# Reading an antibody interface with a Pseudomonas DUF1652 protein

The target is a DUF1652 domain-containing protein from Pseudomonas, possibly one domain of it: MEIPYPLFKELVEDEFQGMSCHCALNQDRTATLAFRLNDPKRTAYEIPAIDFASASYWDLSLLIIDLRNHLEAVEAHASLRLSA

The starting binder is an antibody Fv: VH: DVQLQESGPSLVKPSQTLSLTCSVTGDSILKGAWSWIRKFPGNRLEYMGYVFYKDIIDYNPSLKSRISITRDTSKNQYYLDLNSVTTEDTATYYCANAAGIYWGQGTLVTVSA VL: DIVLTQSPATLSVTPGNSVSLSCRASQSISNRLHWYQQKSHESPRLLIKYASQSLSGIPSRFSGSGSGTDFTLSINSVETEDFGMYFCQQTRSNDLTFGGGTKLEIK

Modelled complex:
């Protein structure tokens, strides 16, 4: 089953509404997700080239969980300022 | 944390409908995919179906004629109805998210005269 | 429909030794193969996603490999807590088929 882009866009933007998620379709028909992080020095964060179309609904469920975990780690790292 | 819990009868007579409830805490069932899986005696697992965002439903073709999965987002619960059961439907029934990360503890349902 | 064949059905091993469990798909499923462990009286636990990616908290002795039709779960230096059932699952199609399982038992 091929996942329609409008369904994927609605799902991820609704799931990550609190981070101002914006989903855009790329020329190669992958998706890029953009998030506004809660860090003034880093106003946007992008995850490019998501191949949503070949995903099963199982894959989408796992993607959502992986995205939550990844974004939490990114925000935790930025908050700690480990590179400074 | 996300927790899932199955509830329903442990004994069902042949030809009746098996009805189970999965109660979910720690995450909303409005989004994502929420599934039913069963394990037969002899340790074989069978995916039964799921309900997904916007009430998109997908069923195992072997069960399609007699399975129904529904949800009530106001109660954060989703349901399994399996019609016309036989003794071959005796199994431990699990609810789980579709990614298989979170599982209920399982409930044994016996189909017996 | 996609059929997953797991072998062997039973694998007896002495703790400390290493083992490999096989899962073969009837048609290519790319990397859409996942491995679960189920110990007695427990629910299944996802160990490896997408053939080779370990879930958080999974011991490093578990690893997965393969692509297409032939997949392997490897357990290096088996521990007593590892005995139980192991299942593969494909998610290339929405029928989400499980393999028949491999029982890992003490030799």
């Amino acid at each position: 089953m091929e996942i329609p882009y409008p369904l994927f866009k609605e799902l991820v933007e609704d799931e990550f509404q609190g981070m101002s998620c914006h989903c855009a379709l790329n020329q190669d028909r992958t998706a890029t997700l953009a998030f506004r992080l809660n860090d003034p020095k880093r106003t946007a964060y992008e995850i490019p080239a998501i191949d949503f179309a070949s995903a099963s609904y199982w894959d989408l469920s796992l993607l959502i969980i992986d995205l939550r975990n990844h974004l939490e780690a990114v925000e935790a790292h930025a908050s700690l300022r480990l590179s400074a | 944390d996300v927790q899932l819990q199955e509830s329903g009868p442990s004994l069902v007579k042949p030809s009746q409908t098996l009805s189970l409830t999965c109660s979910v805490t720690g995450d909303s069932i409005l989004k994502g995919a929420w599934s039913w899986i069963r394990k037969f005696p002899g340790n074989r697992l069978e995916y039964m179906g799921y309900v997904f965002y916007k009430d998109i439903i997908d069923y195992n073709p072997s069960l399609k004629s007699r399975i129904s999965i529904t949800r009530d987002t106001s109660k954060n619960q989703y349901y399994l109805d399996l019609n016309s059961v036989t003794t071959e439907d005796t199994a431990t029934y699990y609810c789980a998210n579709a990614a298989g990360i979170y599982w209920g503890q399982g409930t044994l349902v016996t189909v017996s005269a | 429909d996609i059929v997953l064949t797991q072998s062997p059905a039973t694998l007896s091993v002495t703790p400390g030794n290493s083992v490999s469990l096989s899962c073969r798909a009837s048609q290519s499923i790319s990397n859409r193969l996942h491995w679960y462990q189920q110990k007695s009286h427990e629910s299944p636990r996802l160990l490896i996603k997408y053939a080779s990616q370990s879930l958080s908290g999974i011991p490093s002795r578990f690893s997965g490999s393969g692509s297409g039709t032939d997949f392997t779960l490897s357990i290096n230096s088996v521990e007593t807590e590892d005995f139980g059932m192991y299942f593969c699952q494909q998610t290339r199609s929405n029928d989400l088929t499980f393999g028949g399982g491999t029982k890992l038992e003490i030799k």

The site is largely helical. The heavy chain meets target L7, E10, L11, D14 and E15, while both chains share the stretch from S54 to D66, which includes the aromatic Y57 and W58 and the acidic D59.

Numbering is sequential along each chain. Binder residues are labelled heavy-chain or light-chain, and all others are the target's. Every structure and binding effect here is computed and would need experiments to confirm it. Each step mutates the running best, initially the starting Fv.

## Step 1: light-chain R32->A

In CDR-L1, light-chain R32 hydrogen-bonds to S54 and forms a salt bridge with D59.

The mutation appears to have no effect on predicted binding, so it is not kept. Alanine makes no lasting contact, which suggests that the arginine's bonds contribute little overall.

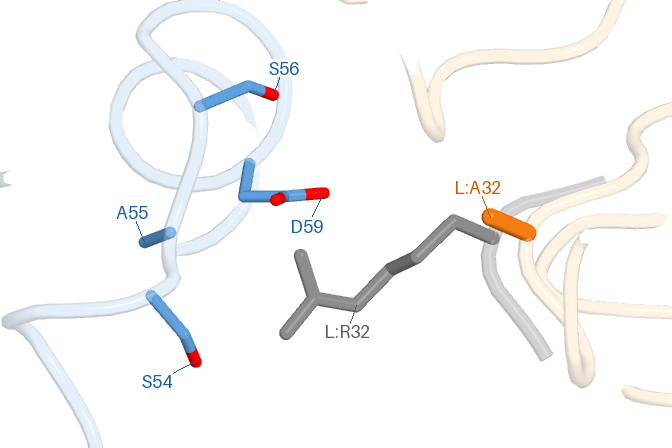
Light-chain R32->A near S54 and D59, with the old side chain gray, the new one orange and target residues blue. Each close-up shows one of several predicted models, with close polar atoms joined by dashes; only those that persist from model to model count as bonds in the text.

## Step 2: heavy-chain D27->N + heavy-chain Y50->F + light-chain Y50->V

Heavy-chain D27 grazes R68, and heavy-chain Y50 rests against Y57. Light-chain Y50 lies against D59 and L62, hydrogen-bonding to D59.

This variant is predicted to bind about as favorably as the running best, which stands. Asparagine loses R68, phenylalanine keeps Y57, and valine only brushes L62. A new hydrogen bond from light-chain R92 to the S54 backbone may offset the losses.

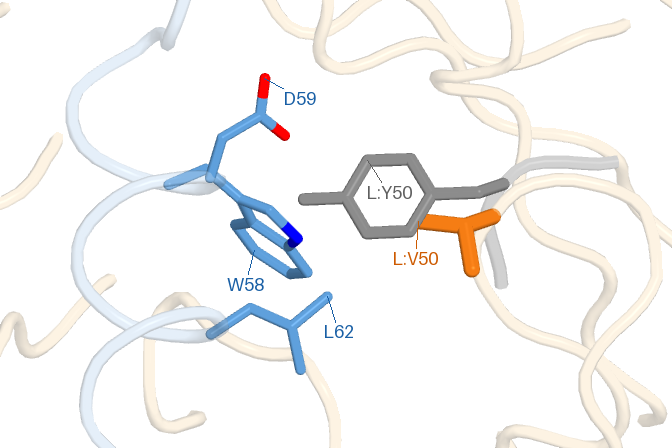
Light-chain Y50->V beside W58, D59 and L62.

## Step 3: heavy-chain Y53->M

This CDR-H2 tyrosine covers L7, E10 and L11 and hydrogen-bonds to D14.

The prediction flags probably no change in affinity, and tyrosine stays. Methionine retains only L11, so modest hydrophobic contact may suffice here.

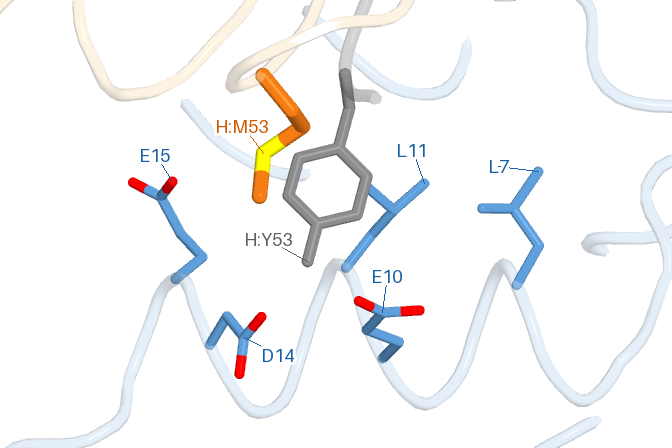
Heavy-chain Y53->M facing L7, E10, L11 and D14.

## Step 4: heavy-chain Y53->F + light-chain R32->Y

Heavy-chain Y53 reaches D14 through its hydroxyl, while light-chain R32 bonds to S54 and D59.

This variant's modelled binding is on par with that of the running best, and neither mutation is kept. Phenylalanine preserves the packing on L7, E10 and L11, and the new tyrosine leans on D59. The lost polar bonds again look dispensable.

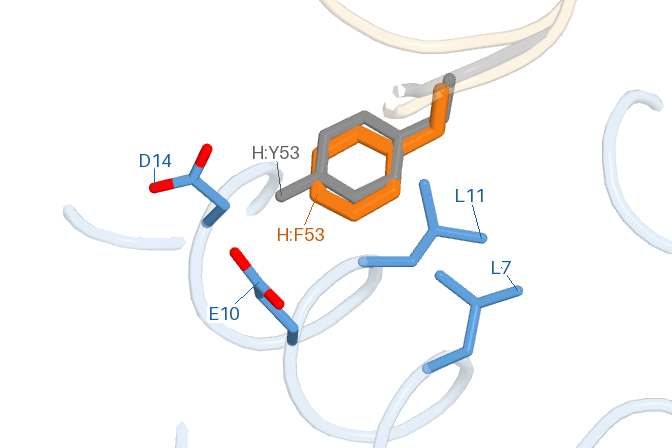
Heavy-chain Y53->F facing L7, E10, L11 and D14.

## Step 5: heavy-chain I101->L + light-chain R32->S + light-chain T91->Y

Heavy-chain I101 touches L62 and I65, and light-chain R32 holds S54 and D59. Light-chain T91, in CDR-L3, sits against W58 and hydrogen-bonds to D59 and, through its backbone, to S56.

Predicted binding is diminished, and the set is dropped. Leucine keeps only I65, and serine loses contact. Tyrosine presses on S56 and W58 without either hydrogen bond, and light-chain N94 loses its bond to the Y57 backbone. The bulky ring may disturb CDR-L3, though its effect is not isolated.

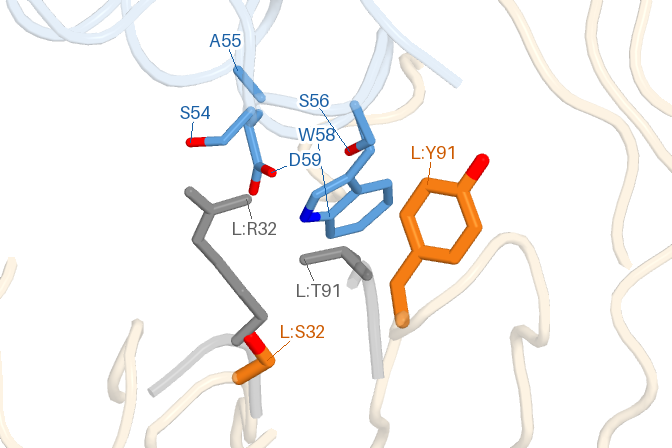
Light-chain T91->Y + R32->S near S54, S56, W58 and D59.

## Step 6: heavy-chain Y50->S + light-chain T91->R

Heavy-chain Y50 contacts Y57, and light-chain T91 contacts S56, W58 and D59.

The pair appears to leave predicted binding about the same and is not adopted. Serine only skims W58, while arginine and heavy-chain Y47 both pack against it. Threonine is therefore replaceable in this setting, perhaps because a flexible, positive side chain is tolerable near D59.

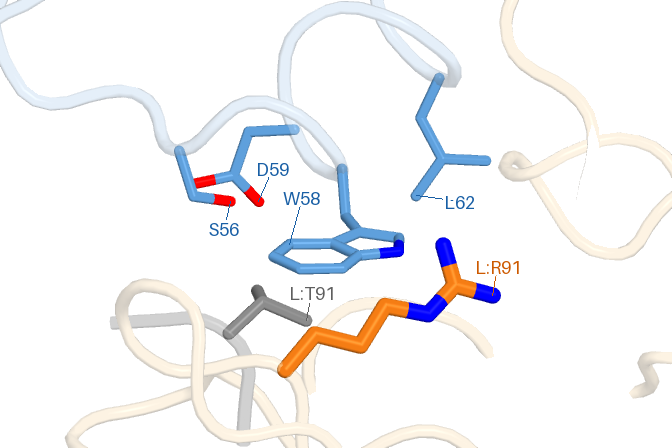
Light-chain T91->R near S56, W58 and D59.

## Step 7: light-chain S93->T + light-chain L96->V

Both sit in CDR-L3, where light-chain S93 has no stable target contact and light-chain L96 touches W58.

This variant is predicted to bind more favorably and becomes the running best. Threonine grazes S56, and valine keeps W58. Heavy-chain Y47 and light-chain Q89 now reach W58 too, while light-chain H34 loses it and light-chain Y50 loses its D59 hydrogen bond. The smaller valine may let the tryptophan settle between the chains, but neither mutation is tested alone.

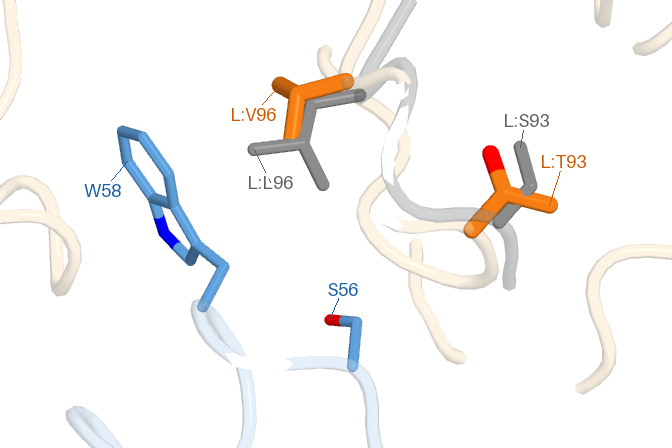
Light-chain L96->V + S93->T beside S56 and W58.

## Step 8: heavy-chain G32->L

This CDR-H1 glycine makes only slight contact with S61.

The prediction flags a possible affinity gain, and the mutation is carried forward. Leucine packs against S61, I64 and I65. It probably fills space that glycine leaves empty, shielding a hydrophobic helix face from water.

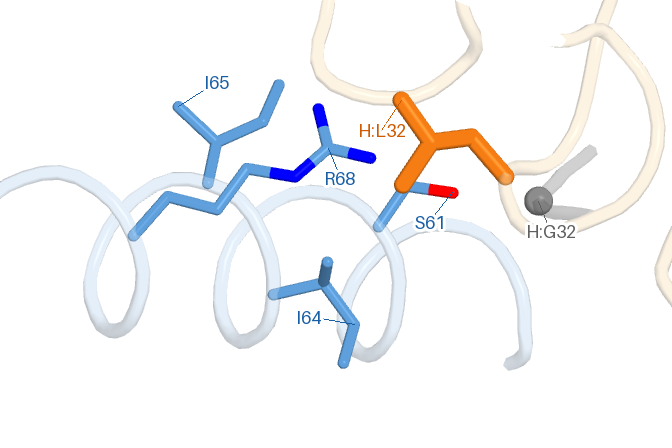
Heavy-chain G32->L facing S61, I64 and I65.

## Step 9: heavy-chain I56->V + light-chain H34->N + light-chain T91->D

Heavy-chain I56 touches L7 and Y57, light-chain H34 brushes D59 and L62, and light-chain T91 engages S56, W58 and D59.

This variant's predicted binding is far weaker than that of the running best, and it is discarded. The complex cannot be modelled reliably, so no contacts explain the loss. Placing an acid near D59 is one plausible cause.

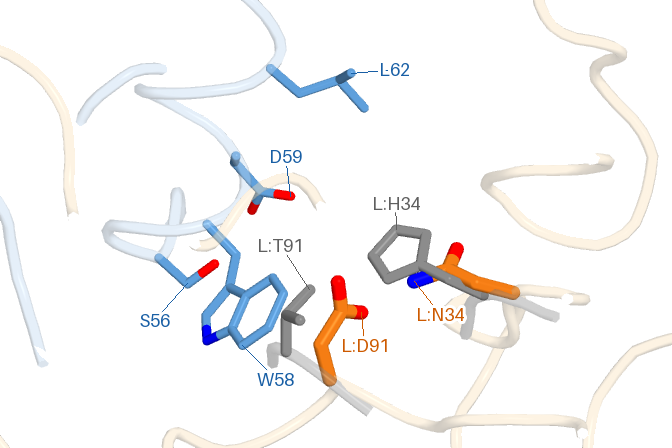
Light-chain T91->D + H34->N near S56, W58, D59 and L62.

## Step 10: heavy-chain I101->L

In the running best, this CDR-H3 isoleucine touches I65.

Predicted binding is essentially unaffected, and isoleucine stays. Leucine makes the same contact, so either aliphatic shape seems to serve. That makes it an unlikely cause of the loss in step 5.

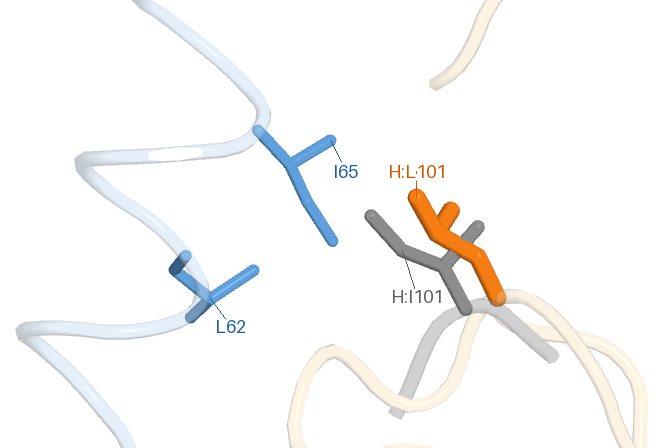
Heavy-chain I101->L beside L62 and I65.

## Step 11: light-chain T91->D

Light-chain T91 lies against W58, with hydrogen bonds to S56 and D59.

The mutation appears to impair predicted binding severely and is rejected. Aspartate still touches W58 but loses both bonds and puts a negative charge next to D59. Since arginine, paired with another mutation, also loses those bonds at no net cost in step 6, repulsion is the likelier reason. This mutation could by itself account for step 9.

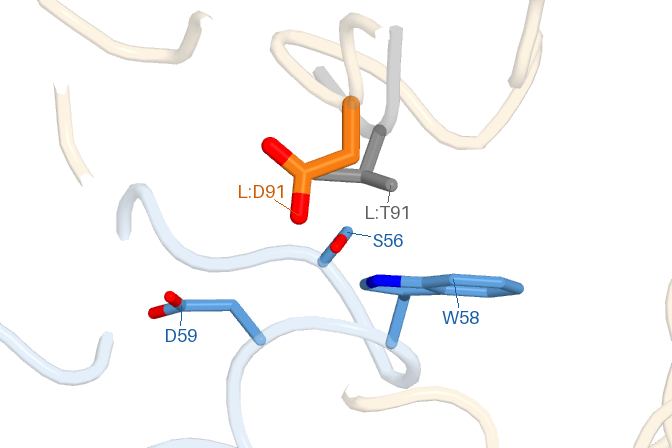
Light-chain T91->D near S56, W58 and D59.

## Step 12: heavy-chain K54->N + light-chain R32->K

Heavy-chain K54 lies along E10 and forms a salt bridge with it. Light-chain R32 pairs with D59 and hydrogen-bonds to S54.

This variant is predicted to bind less favorably than the running best, which is retained. Asparagine hardly reaches E10, while the new lysine keeps the D59 salt bridge but loses S54. Because even alanine is tolerated at light-chain 32, the missing E10 salt bridge is the stronger suspect, though it is not isolated.

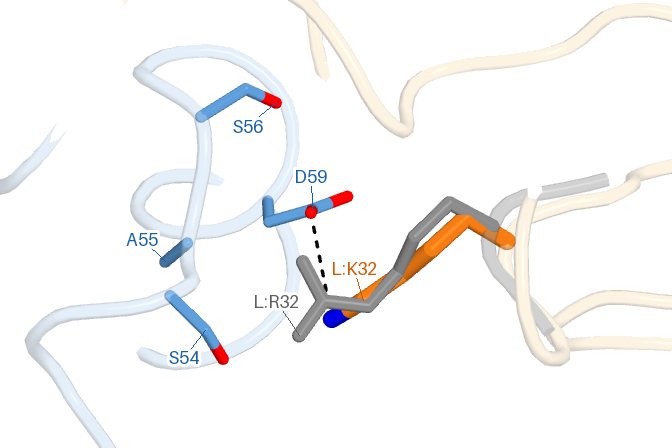
Light-chain R32->K near S54 and D59.

## Step 13: light-chain L55->M

This CDR-L2 leucine has no persistent contact with the target.

The prediction flags little or no effect on affinity, and leucine stays. Methionine makes no contact either, as expected for a position outside the interface.

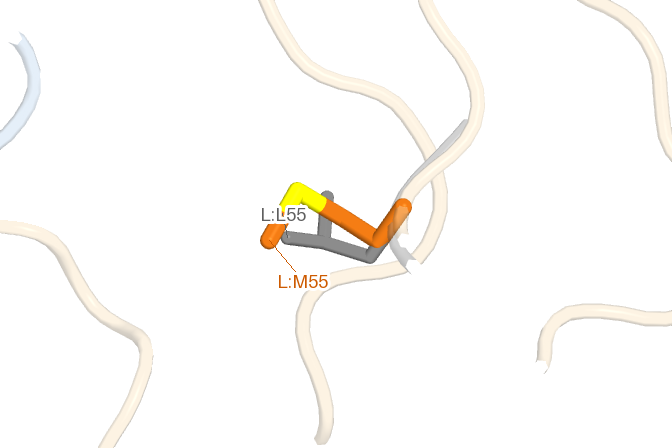
Light-chain L55->M, with no target residue close enough to draw.

## Step 14: heavy-chain D58->N + light-chain R32->Y + light-chain R92->K

Heavy-chain D58 makes no regular target contact. Light-chain R32 bonds to S54 and D59, and light-chain R92 skims S54 and S56.

This variant's modelled binding is stronger, and it becomes the running best. Tyrosine hydrogen-bonds to S54 and covers A55 and D59. Lysine bonds to the S54 backbone and pairs backbone to backbone with S56, while asparagine stays out of contact. Heavy-chain S35 and Y50 gain W58, and heavy-chain K31 gains a salt bridge to D14.

A closer fit to the S54 to S56 loop may explain the gain. The same tyrosine brings no improvement in step 4's combination, so the credit belongs to the set.

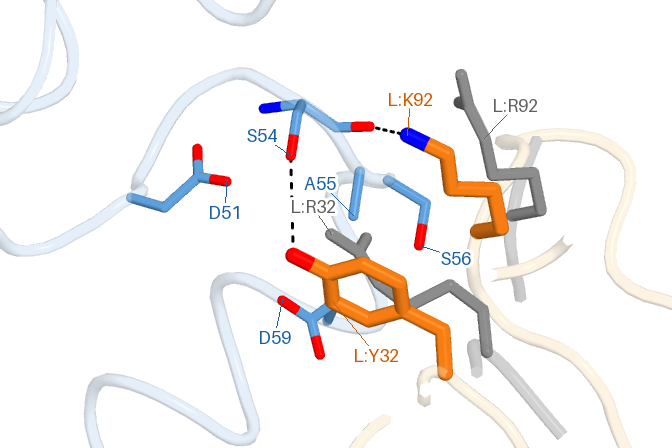
Light-chain R32->Y + R92->K along S54, A55, S56 and D59.

## Step 15: heavy-chain K31->M + light-chain Y50->V + light-chain K92->M

Heavy-chain K31 now touches L11 and forms salt bridges with D14 and E15. Light-chain Y50 contacts D59 and L62, and light-chain K92 bonds to S54 and S56.

Predicted binding is diminished, and none is kept. Heavy-chain M31 touches both acids without balancing their charge, valine loses contact, and light-chain M92 only grazes A55. As the valine is tolerated in step 2's combination, losing the lysines may matter more.

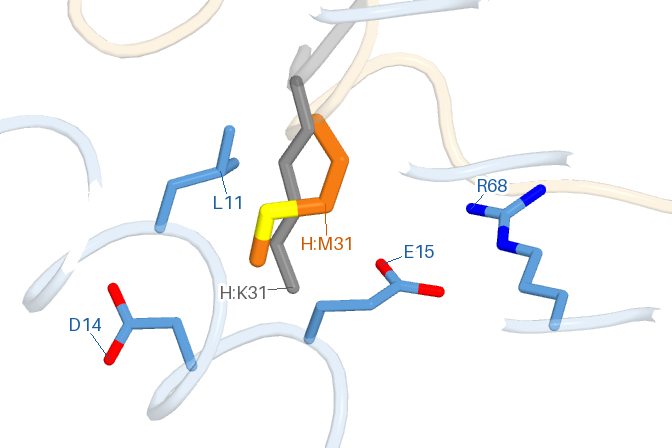
Heavy-chain K31->M facing L11, D14 and E15.

## Step 16: heavy-chain Y50->F + heavy-chain Y53->I + light-chain N94->F

Heavy-chain Y50 touches Y57 and W58. Heavy-chain Y53 covers L7, E10 and L11 and hydrogen-bonds to E10. Light-chain N94 contacts M1 and S56 and bonds to the Y57 backbone.

The set appears to impair predicted binding sharply and is discarded. No trustworthy model of the complex emerges, leaving the cause open. Both heavy-chain positions accept substitutions earlier, which casts suspicion on light-chain N94->F, although isoleucine at heavy-chain 53 is otherwise untested.

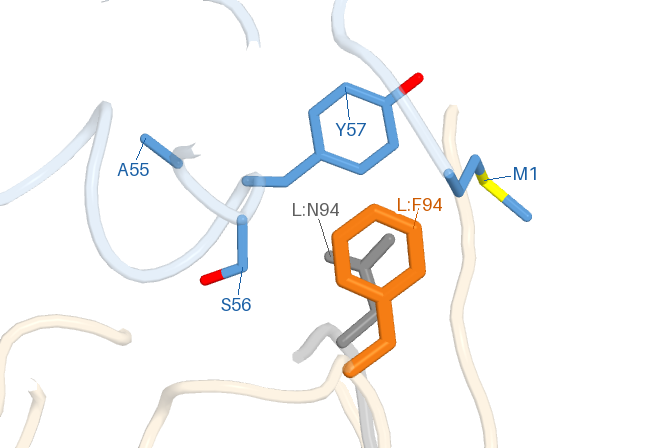
Light-chain N94->F near M1, S56 and Y57.

## The final design

The best design overall comes from step 14: VH: DVQLQESGPSLVKPSQTLSLTCSVTGDSILKLAWSWIRKFPGNRLEYMGYVFYKDIINYNPSLKSRISITRDTSKNQYYLDLNSVTTEDTATYYCANAAGIYWGQGTLVTVSA VL: DIVLTQSPATLSVTPGNSVSLSCRASQSISNYLHWYQQKSHESPRLLIKYASQSLSGIPSRFSGSGSGTDFTLSINSVETEDFGMYFCQQTKTNDVTFGGGTKLEIK

It carries heavy-chain G32->L + D58->N and light-chain R32->Y + R92->K + S93->T + L96->V. Its predicted binding is far better than that of the starting Fv, and its interface is modelled with confidence.

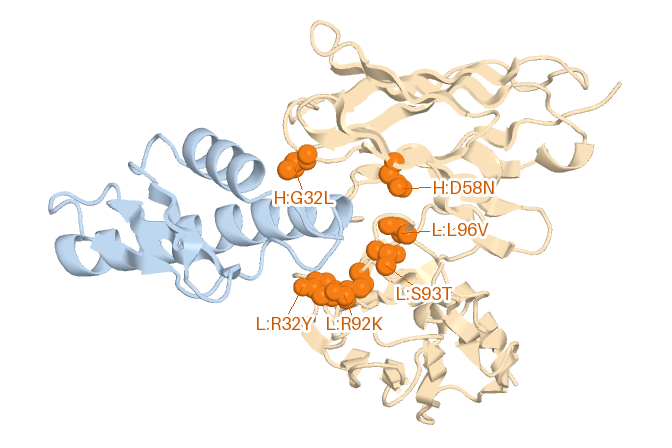
The final complex, with the target pale blue, the binder pale orange and side chains that differ from the start as orange spheres.

## What this target wants

The predictions favor a pocket for W58 lined by both chains, including heavy-chain Y47, Y50 and A98 and light-chain Q89, T91 and a compact V96. They also favor a hydrophobic side chain at heavy-chain 32 against I64 and I65, where leucine gives the only gain traced to a single mutation. Heavy-chain 101 accepts isoleucine or leucine, and heavy-chain 53 accepts tyrosine, phenylalanine or methionine against L11.

On the evidence of combined mutations, the models prefer lysines at heavy-chain 31 and 54 opposite D14, E15 and E10. They likewise favor hydrogen bonds from light-chain Y32, K92 and N94 to the segment from S54 to Y57.

Above all, the predictions argue against an acidic side chain at light-chain 91, beside D59. More tentatively, they disfavor bulky aromatic rings at light-chain 91 and 94.